Researcher: The target is an ATP-binding protein from Enterobacterales. Its site is a mostly helical surface with adjoining loops, and the binder is a 91-residue minibinder.

Target sequence: MSYRHYDSQGWLMRICLPASLSSLHALHEKLLQFIQPLQIDSSSGYAMELALNEAFINIVKHGVNYDATQNITIVMHYSNNQLAVTLQDKGKPIPAKFLQNKSGLSHMPELLAPDSWPENGMGLMMMFNAVDDISYQIKGGINYLSLIKKIEEKT

Starting binder: MEERRERDAARFEEKYREYRREVERELRAAGINDPGLLRFFFQFLSLRRDEFIEDFRRSTVEYNVEVLVKVLRRSFLPYFQYYQAQRRRRQ

The predicted pose of the binder on its target:
């Protein structure tokens, strides 16, 4: 089940989905439901969906090893021109080495040089490239992966 | 259950090949003809296919080939849309 509310800080939506790639359809629908009223630019929407898909797939594949009895909680938040989506799981944490290099693939010139693209981690690299900031915390046995996209103001 | 999943995986492979041809047509129609960029999109699509087949075979949640194709398309489409949006901004 999901719920959504508005407050002085913005909009919030919380959903819980089985850790299966079949959940990506519902994830798409919920992301659209969340961002559509916000009237943000379509590029930012595509970027967040791209990053969210990679994060979700990573958890299913590496975190819970395709155990769909596990759930992934997704919290979407929008305030102060910032779209933030946090995924929560109780699976195996992402190794720190994959998160230490969040630097600045700020655009897709790496697509023009595919020989330099690592065979492993293509999804994580796309995730880092699509959003403005990524944070990762483990608290109380729960992994929190946050994807943050800054939204440019419209007039 | 295992035999059904293997038969459905074979059917998915056929539909994946059809989708891959559709993607190639769409990329070229959008003016994406650079061999390196095409190679990237198809390598990424192939990786996604492998991940979806693995999930389909191993997941404790069962789904049919039509759902598998639907979520594959859903998971790939944002990359094309994002790339197109980035191109328009730079032009």
């Amino acid at each position: 089940m999901s719920y959504r509310h508005y407050d002085s800080q913005g909009w919030l939506m919380r959903i819980c989905l089985p850790a299966s790639l079949s959940s990506l359809h519902a994830l798409h629908e919920k992301l659209l439901q969340f961002i559509q009223p916000l009237q943000i630019d379509s590029s930012s929407g595509y970027a967040m969906e791209l990053a969210l898909n990679e994060a979700f797939i990573n958890i299913v594949k590496h975190g819970v090893n395709y155990d769909a009895t596990q759930n992934i909680t997704i919290v979407m938040h929008y305030s102060n021109n910032q779209l933030a989506v946090t995924l929560q799981d109780k699976g195996k944490p992402i190794p720190a080495k994959f998160l230490q290099n969040k630097s600045g693939l700020s655009h897709m010139p790496e697509l023009l040089a595919p020989d330099s693209w690592p065979e492993n981690g293509m999804g994580l690299m796309m995730m880092f490239n699509a959003v403005d900031d990524i944070s990762y915390q483990i608290k109380g046995g729960i992994n929190y992966l946050s994807l943050i996209k800054k939204i440019e103001e419209k007039t | 259950m295992e035999e059904r999943r293997e038969r459905d995986a074979a059917r998915f492979e056929e539909k994946y090949r059809e989708y891959r041809r559709e993607v190639e047509r769409e990329l070229r129609a959008a003016g994406i003809n650079d061999p390196g960029l095409l190679r990237f999109f198809f390598q990424f699509l192939s990786l996604r296919r492998d991940e979806f087949i693995e999930d389909f075979r191993r997941s404790t949640v069962e789904y049919n080939v039509e759902v598998l194709v639907k979520v594959l398309r859903r998971s790939f489409l944002p990359y094309f849309q994002y790339y197109q949006a980035q191109r328009r901004r730079r032009q």

Modeller: The binder meets the site with helix 2, helix 3 and the loop between them. All structures and outcomes here are computed, and none of these binders has been made or tested. Each trial mutates the best binder so far, called the template.

Researcher: Trial 1 is Y79K/Y83D, in helix 3. Y79 lies against target L50, E54 and M126 and hydrogen-bonds to E54, while Y83 has no steady contact. What happens?

Modeller: The modelled interaction gets weaker. The binder adopts a different pose, with K79 against target L112 and W117, and D83 grazing L112. Losing the aromatic rings may matter, but neither mutation is isolated.

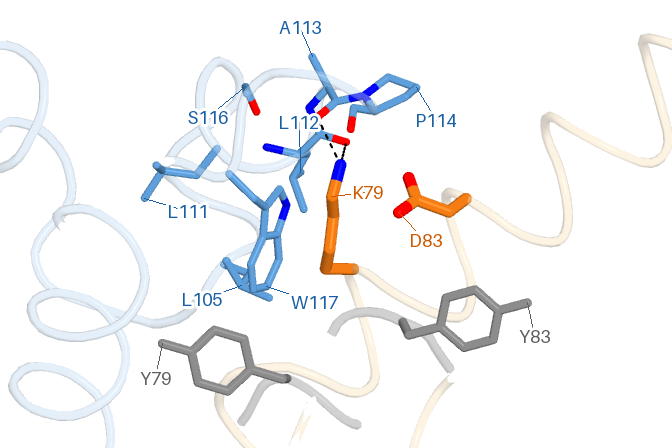
Y79K/Y83D near target L112 and W117, with old side chains gray, new ones orange and target residues blue. These views use one predicted model apiece and draw its polar contacts as dashes; the discussion ignores those that don't recur across predictions.

Researcher: What about E51D/A85I? In helix 2, E51 forms a salt bridge with target K61; in helix 3, A85 touches target S43.

Modeller: Predicted affinity is about the same, so the template stays. D51 keeps the bridge and I85 the contact, suggesting room for a shorter acid at 51 and more bulk at 85.

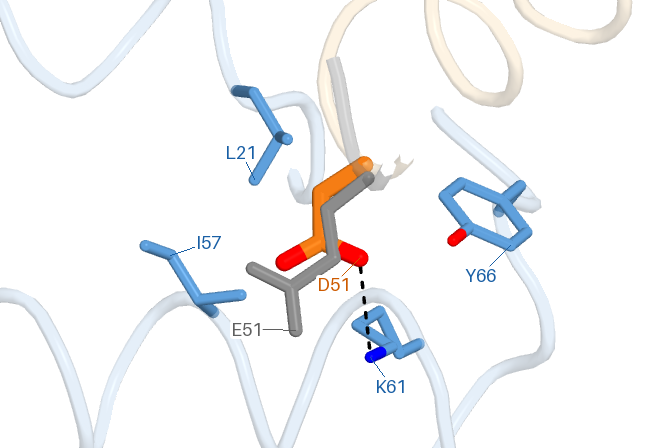
E51D with target I57, K61 and Y66.

Researcher: R48F/Y83L replaces Y83 and a helix 2 arginine that pairs with target E54 and rests on I57. How does it fare?

Modeller: Predicted affinity is far lower, and no reliable pose emerges. Phenylalanine cannot form the salt bridge, a plausible cause, though Y83L may contribute.

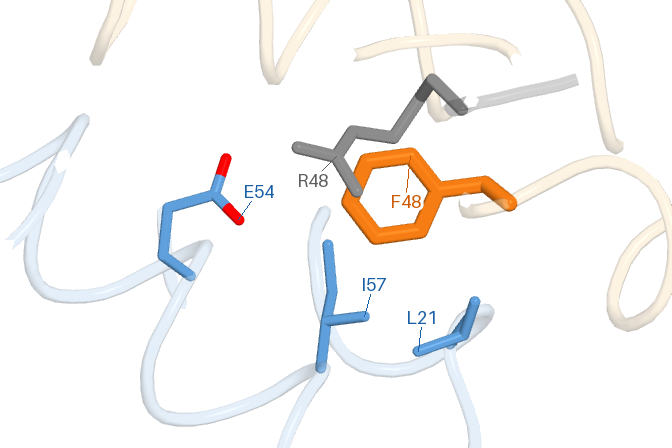
R48F with target L21, E54 and I57.

Researcher: R48H/Y82W changes that arginine again, along with helix 3's Y82, which contacts target A47, L50 and M108.

Modeller: The predicted effect is negative. H48 still touches target I57 but offers E54 a hydrogen bond in place of the salt bridge. W82 only brushes target N129. Binder R74 gains a bridge to target E49, apparently too little to offset the lost charge pairing and packing.

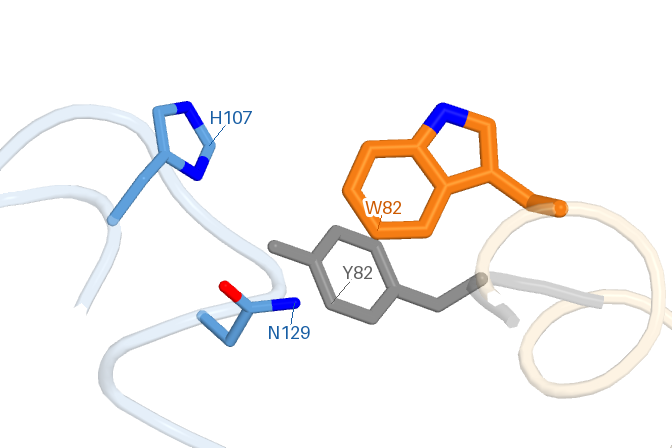
Y82W with target H107 and N129.

Researcher: And D55E/A85N? D55, in helix 2, hydrogen-bonds to target S20 and the L21 backbone and sits against L21 and Y66. A85 meets target S43.

Modeller: The modelled interaction gets much weaker. E55 keeps those partners and N85 adds a hydrogen bond to target S43, so the local contacts don't explain it. Losses elsewhere, including binder F44 against target M122, may reflect strain from the longer side chains.

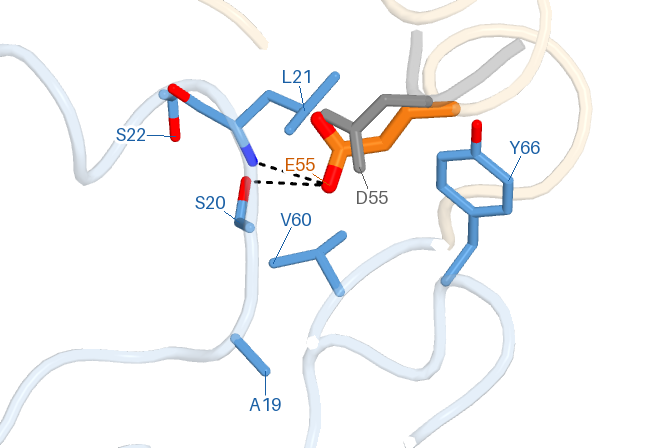
D55E with target S20, L21 and Y66.

Researcher: Trial 6 is V61N/S75Y. Loop residue V61 rests on target A68, and S75 in helix 3 only skims target L24 and N53.

Modeller: The predicted effect is strongly negative. Y75 reaches target E54 and I57, but the pose shifts, N61 has no steady partner, and binder F52 leaves target L24. The bulky tyrosine may displace the binder, or the polar asparagine may loosen the loop.

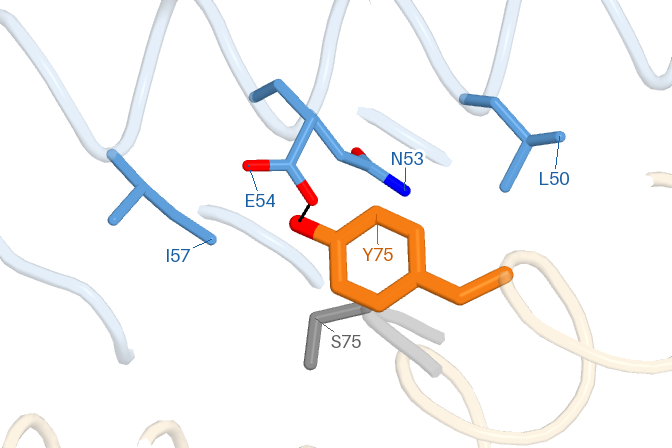
S75Y with target N53, E54 and I57.

Researcher: R39E/E51R reverses two charges in helix 2. R39 has no steady contact, and E51 pairs with target K61. What follows?

Modeller: Predicted affinity is lower. The binder sits differently, with R51 bridging to target E54 and touching L24 and I57. A positive side chain facing target K61 probably disfavors the original arrangement, though the part played by R39E is unknown.

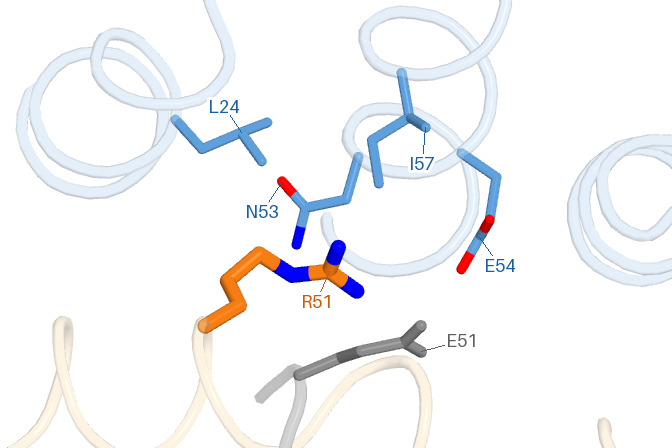
E51R with target L24, E54 and I57.

Researcher: How about F52W/R90F? F52 in helix 2 contacts target L21 and L24, while R90 ends helix 3 with no regular partner.

Modeller: This pair weakens the modelled interaction. W52 keeps both leucines and F90 finds target P109, but binder K70 and A85 lose target H25 and S43, respectively. Accommodating the new rings may unsettle helix 3.

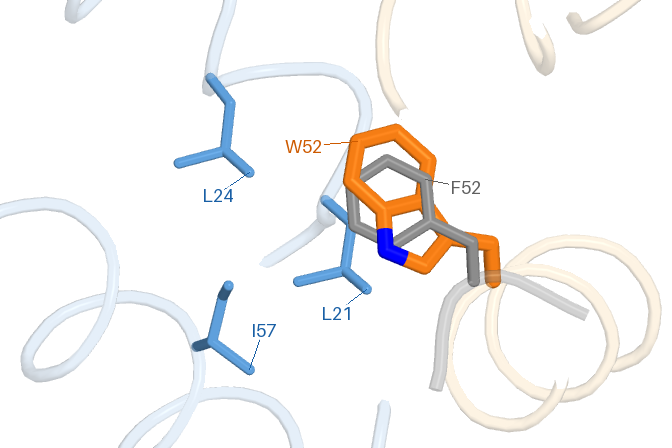
F52W with target L21, L24 and I57.

Researcher: Trial 9 is R48I/Y63F. R48 engages target E54 and I57, and Y63 in the loop leans on target S22.

Modeller: Predicted affinity is much lower, and the binder cannot be placed with confidence. Isoleucine has no charge to offer target E54, which again points to R48, although Y63 loses its hydroxyl too.

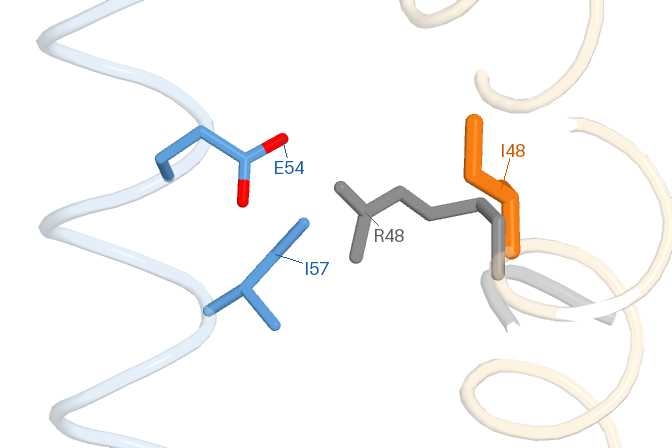
R48I with target E54 and I57.

Researcher: V67D/P78T alters helix 3. V67 has no steady contact, and P78 lies against target E49 and L50. What is the result?

Modeller: The modelled interaction gets stronger, and this becomes the template. T78 keeps both contacts and hydrogen-bonds to target E49, while D67 has no steady partner. Replacing proline also restores a backbone NH, which may suit the helix, but either mutation could be responsible.

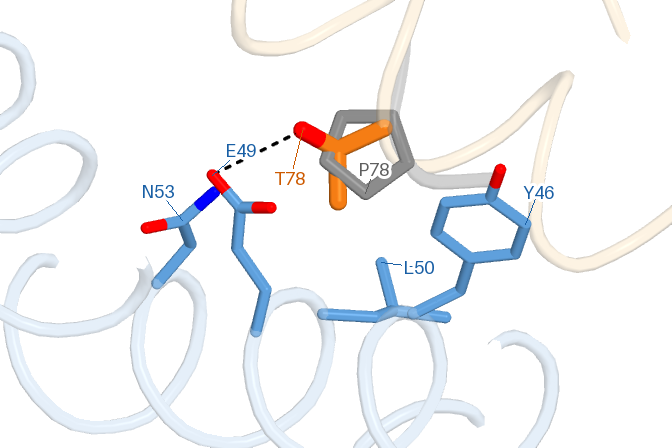
P78T with target Y46, E49 and L50.

Researcher: On that template comes D55A/V71I. D55 has its hydrogen bonds to target S20 and L21, and V71 in helix 3 touches target L24 and H25.

Modeller: Predicted affinity is higher, so both mutations carry forward. A55 gives up the hydrogen bonds but stays against target L21 and Y66, and I71 adds target S22. Binder T60 now hydrogen-bonds to the backbones of target Y66 and A68, and binder Q43 meets target M122, though some aromatic contacts are lost. Alanine may let the loop settle closer, or isoleucine may fill its space better.

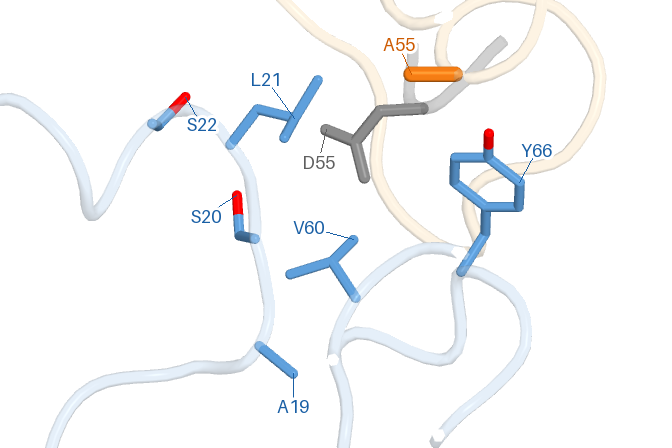
D55A with target S20, L21 and Y66.

Researcher: What about Y63D/D67Y? In this template, Y63 lies on target L21 and S22 and hydrogen-bonds to S20 and the L21 backbone. D67 now hydrogen-bonds to target S22 and H25.

Modeller: The modelled interaction gets far weaker. D63 makes just a hydrogen bond to target S22, and Y67 merely rests on target H25. The network seems to depend on which position holds the ring and which the acid.

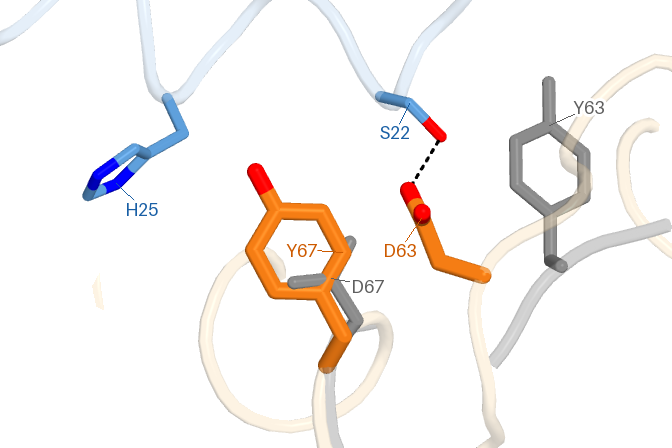
Y63D/D67Y with target S22 and H25.

Researcher: Trial 13 is A55L/S59R. A55 sits against target L21 and Y66, and loop residue S59 grazes target Y66 and A68.

Modeller: Here the predicted effect is negative. L55 retains only target Y66, R59 finds no steady partner, and binder T60 loses its hydrogen bonds while V61 leaves target A68. Added bulk at either position may pry the loop away.

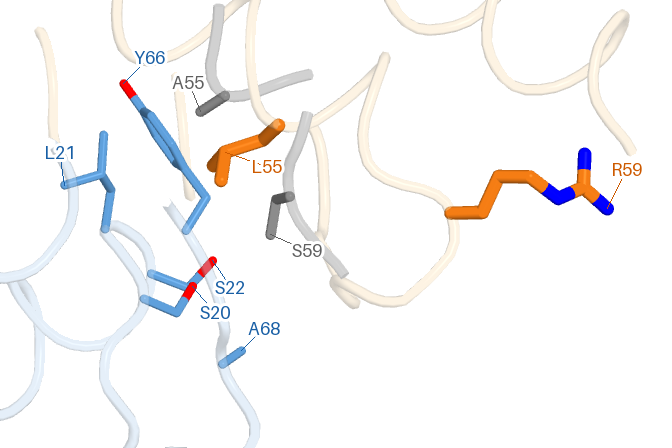
A55L/S59R with target L21, Y66 and A68.

Researcher: And R39Y/Q43F, in helix 2? R39 now lightly touches target P114 and D115, and Q43 contacts target M122.

Modeller: Predicted affinity is far lower. With no trustworthy pose, contacts cannot explain why, although two new rings might crowd this edge of the site.

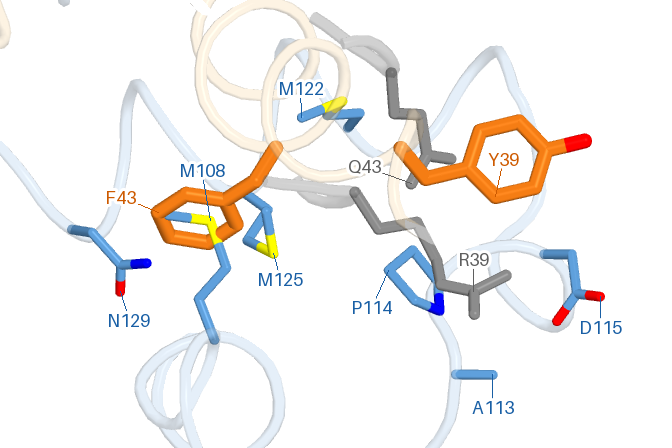
R39Y/Q43F with target P114, D115 and M122.

Researcher: Y79R/Q86D is in helix 3, where Y79 now rests on target L50 and M126, and Q86 brushes target S43. What happens?

Modeller: The modelled interaction is essentially unchanged, and the template stays. R79 keeps target L50, D86 still brushes target S43, and binder F40 picks up target M126. Arginine's long chain may partly stand in for the ring, so 79 apparently need not be aromatic here.

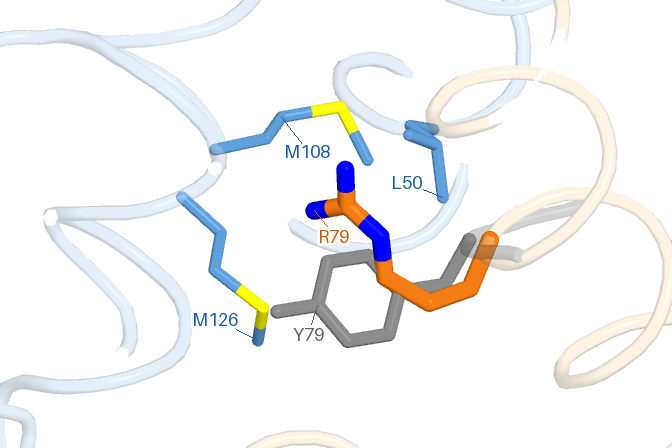
Y79R with target L50, M108 and M126.

Researcher: R48T/E51F replaces the helix 2 residues that form salt bridges with target E54 and K61. How does that fare?

Modeller: The predicted effect is large and negative, with no dependable pose. Neither replacement is charged, so losing both bridges is the likely reason.

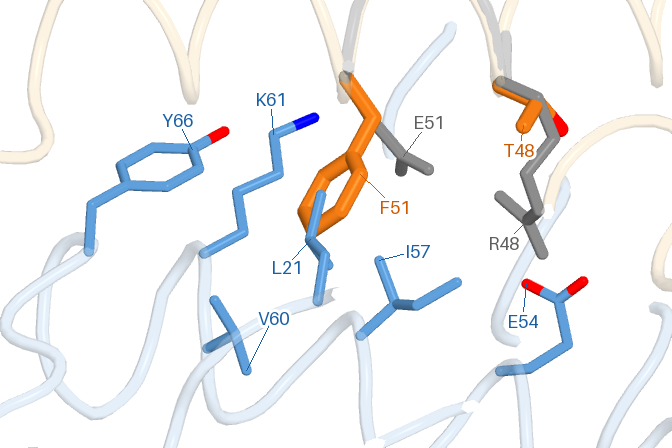
R48T/E51F with target E54, I57 and K61.

Researcher: Which design is best overall?

Modeller: The template from trial 11, carrying D55A/V67D/V71I/P78T. Its predicted affinity is far higher than the starting binder's, and its interface is modelled with confidence.

Final binder: MEERRERDAARFEEKYREYRREVERELRAAGINDPGLLRFFFQFLSLRRDEFIEAFRRSTVEYNVEDLVKILRRSFLTYFQYYQAQRRRRQ

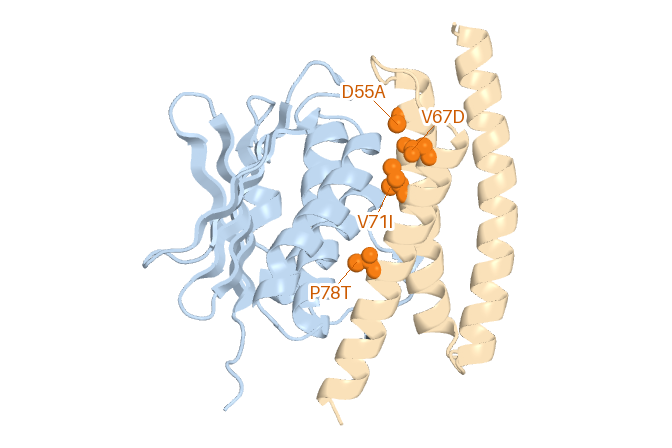
The final complex, with the target pale blue, the binder pale orange and the mutated side chains as orange spheres.

Researcher: What does this target want from a binder?

Modeller: The mutations come in pairs, so single-position preferences are inferences. On helix 2, the predictions favor arginine at 48 facing target E54 and I57: every variant replacing it has lower predicted affinity. They favor an acid at 51 facing target K61, either glutamate or aspartate. Against target L21, they lean toward phenylalanine at 52 and a small side chain at 55.

In the binder's loop, they favor T60 and V61 lying close to target Y66 through A68, and tyrosine at 63 against target S20 through S22. On helix 3, they favor aspartate at 67 and isoleucine at 71 beside target S22 and H25. Threonine at 78 suits target E49 and L50, although its hydrogen bond is absent from the final model. Tyrosine at 82 covers target A47 and L50, while binder 79 tolerates arginine and 85 isoleucine.

The predictions argue against removing the salt bridges, swapping binder residues 63 and 67, or adding bulk around binder 43, 55 and 75. A new contact is a poor guide to predicted affinity when it comes at the expense of the existing fit.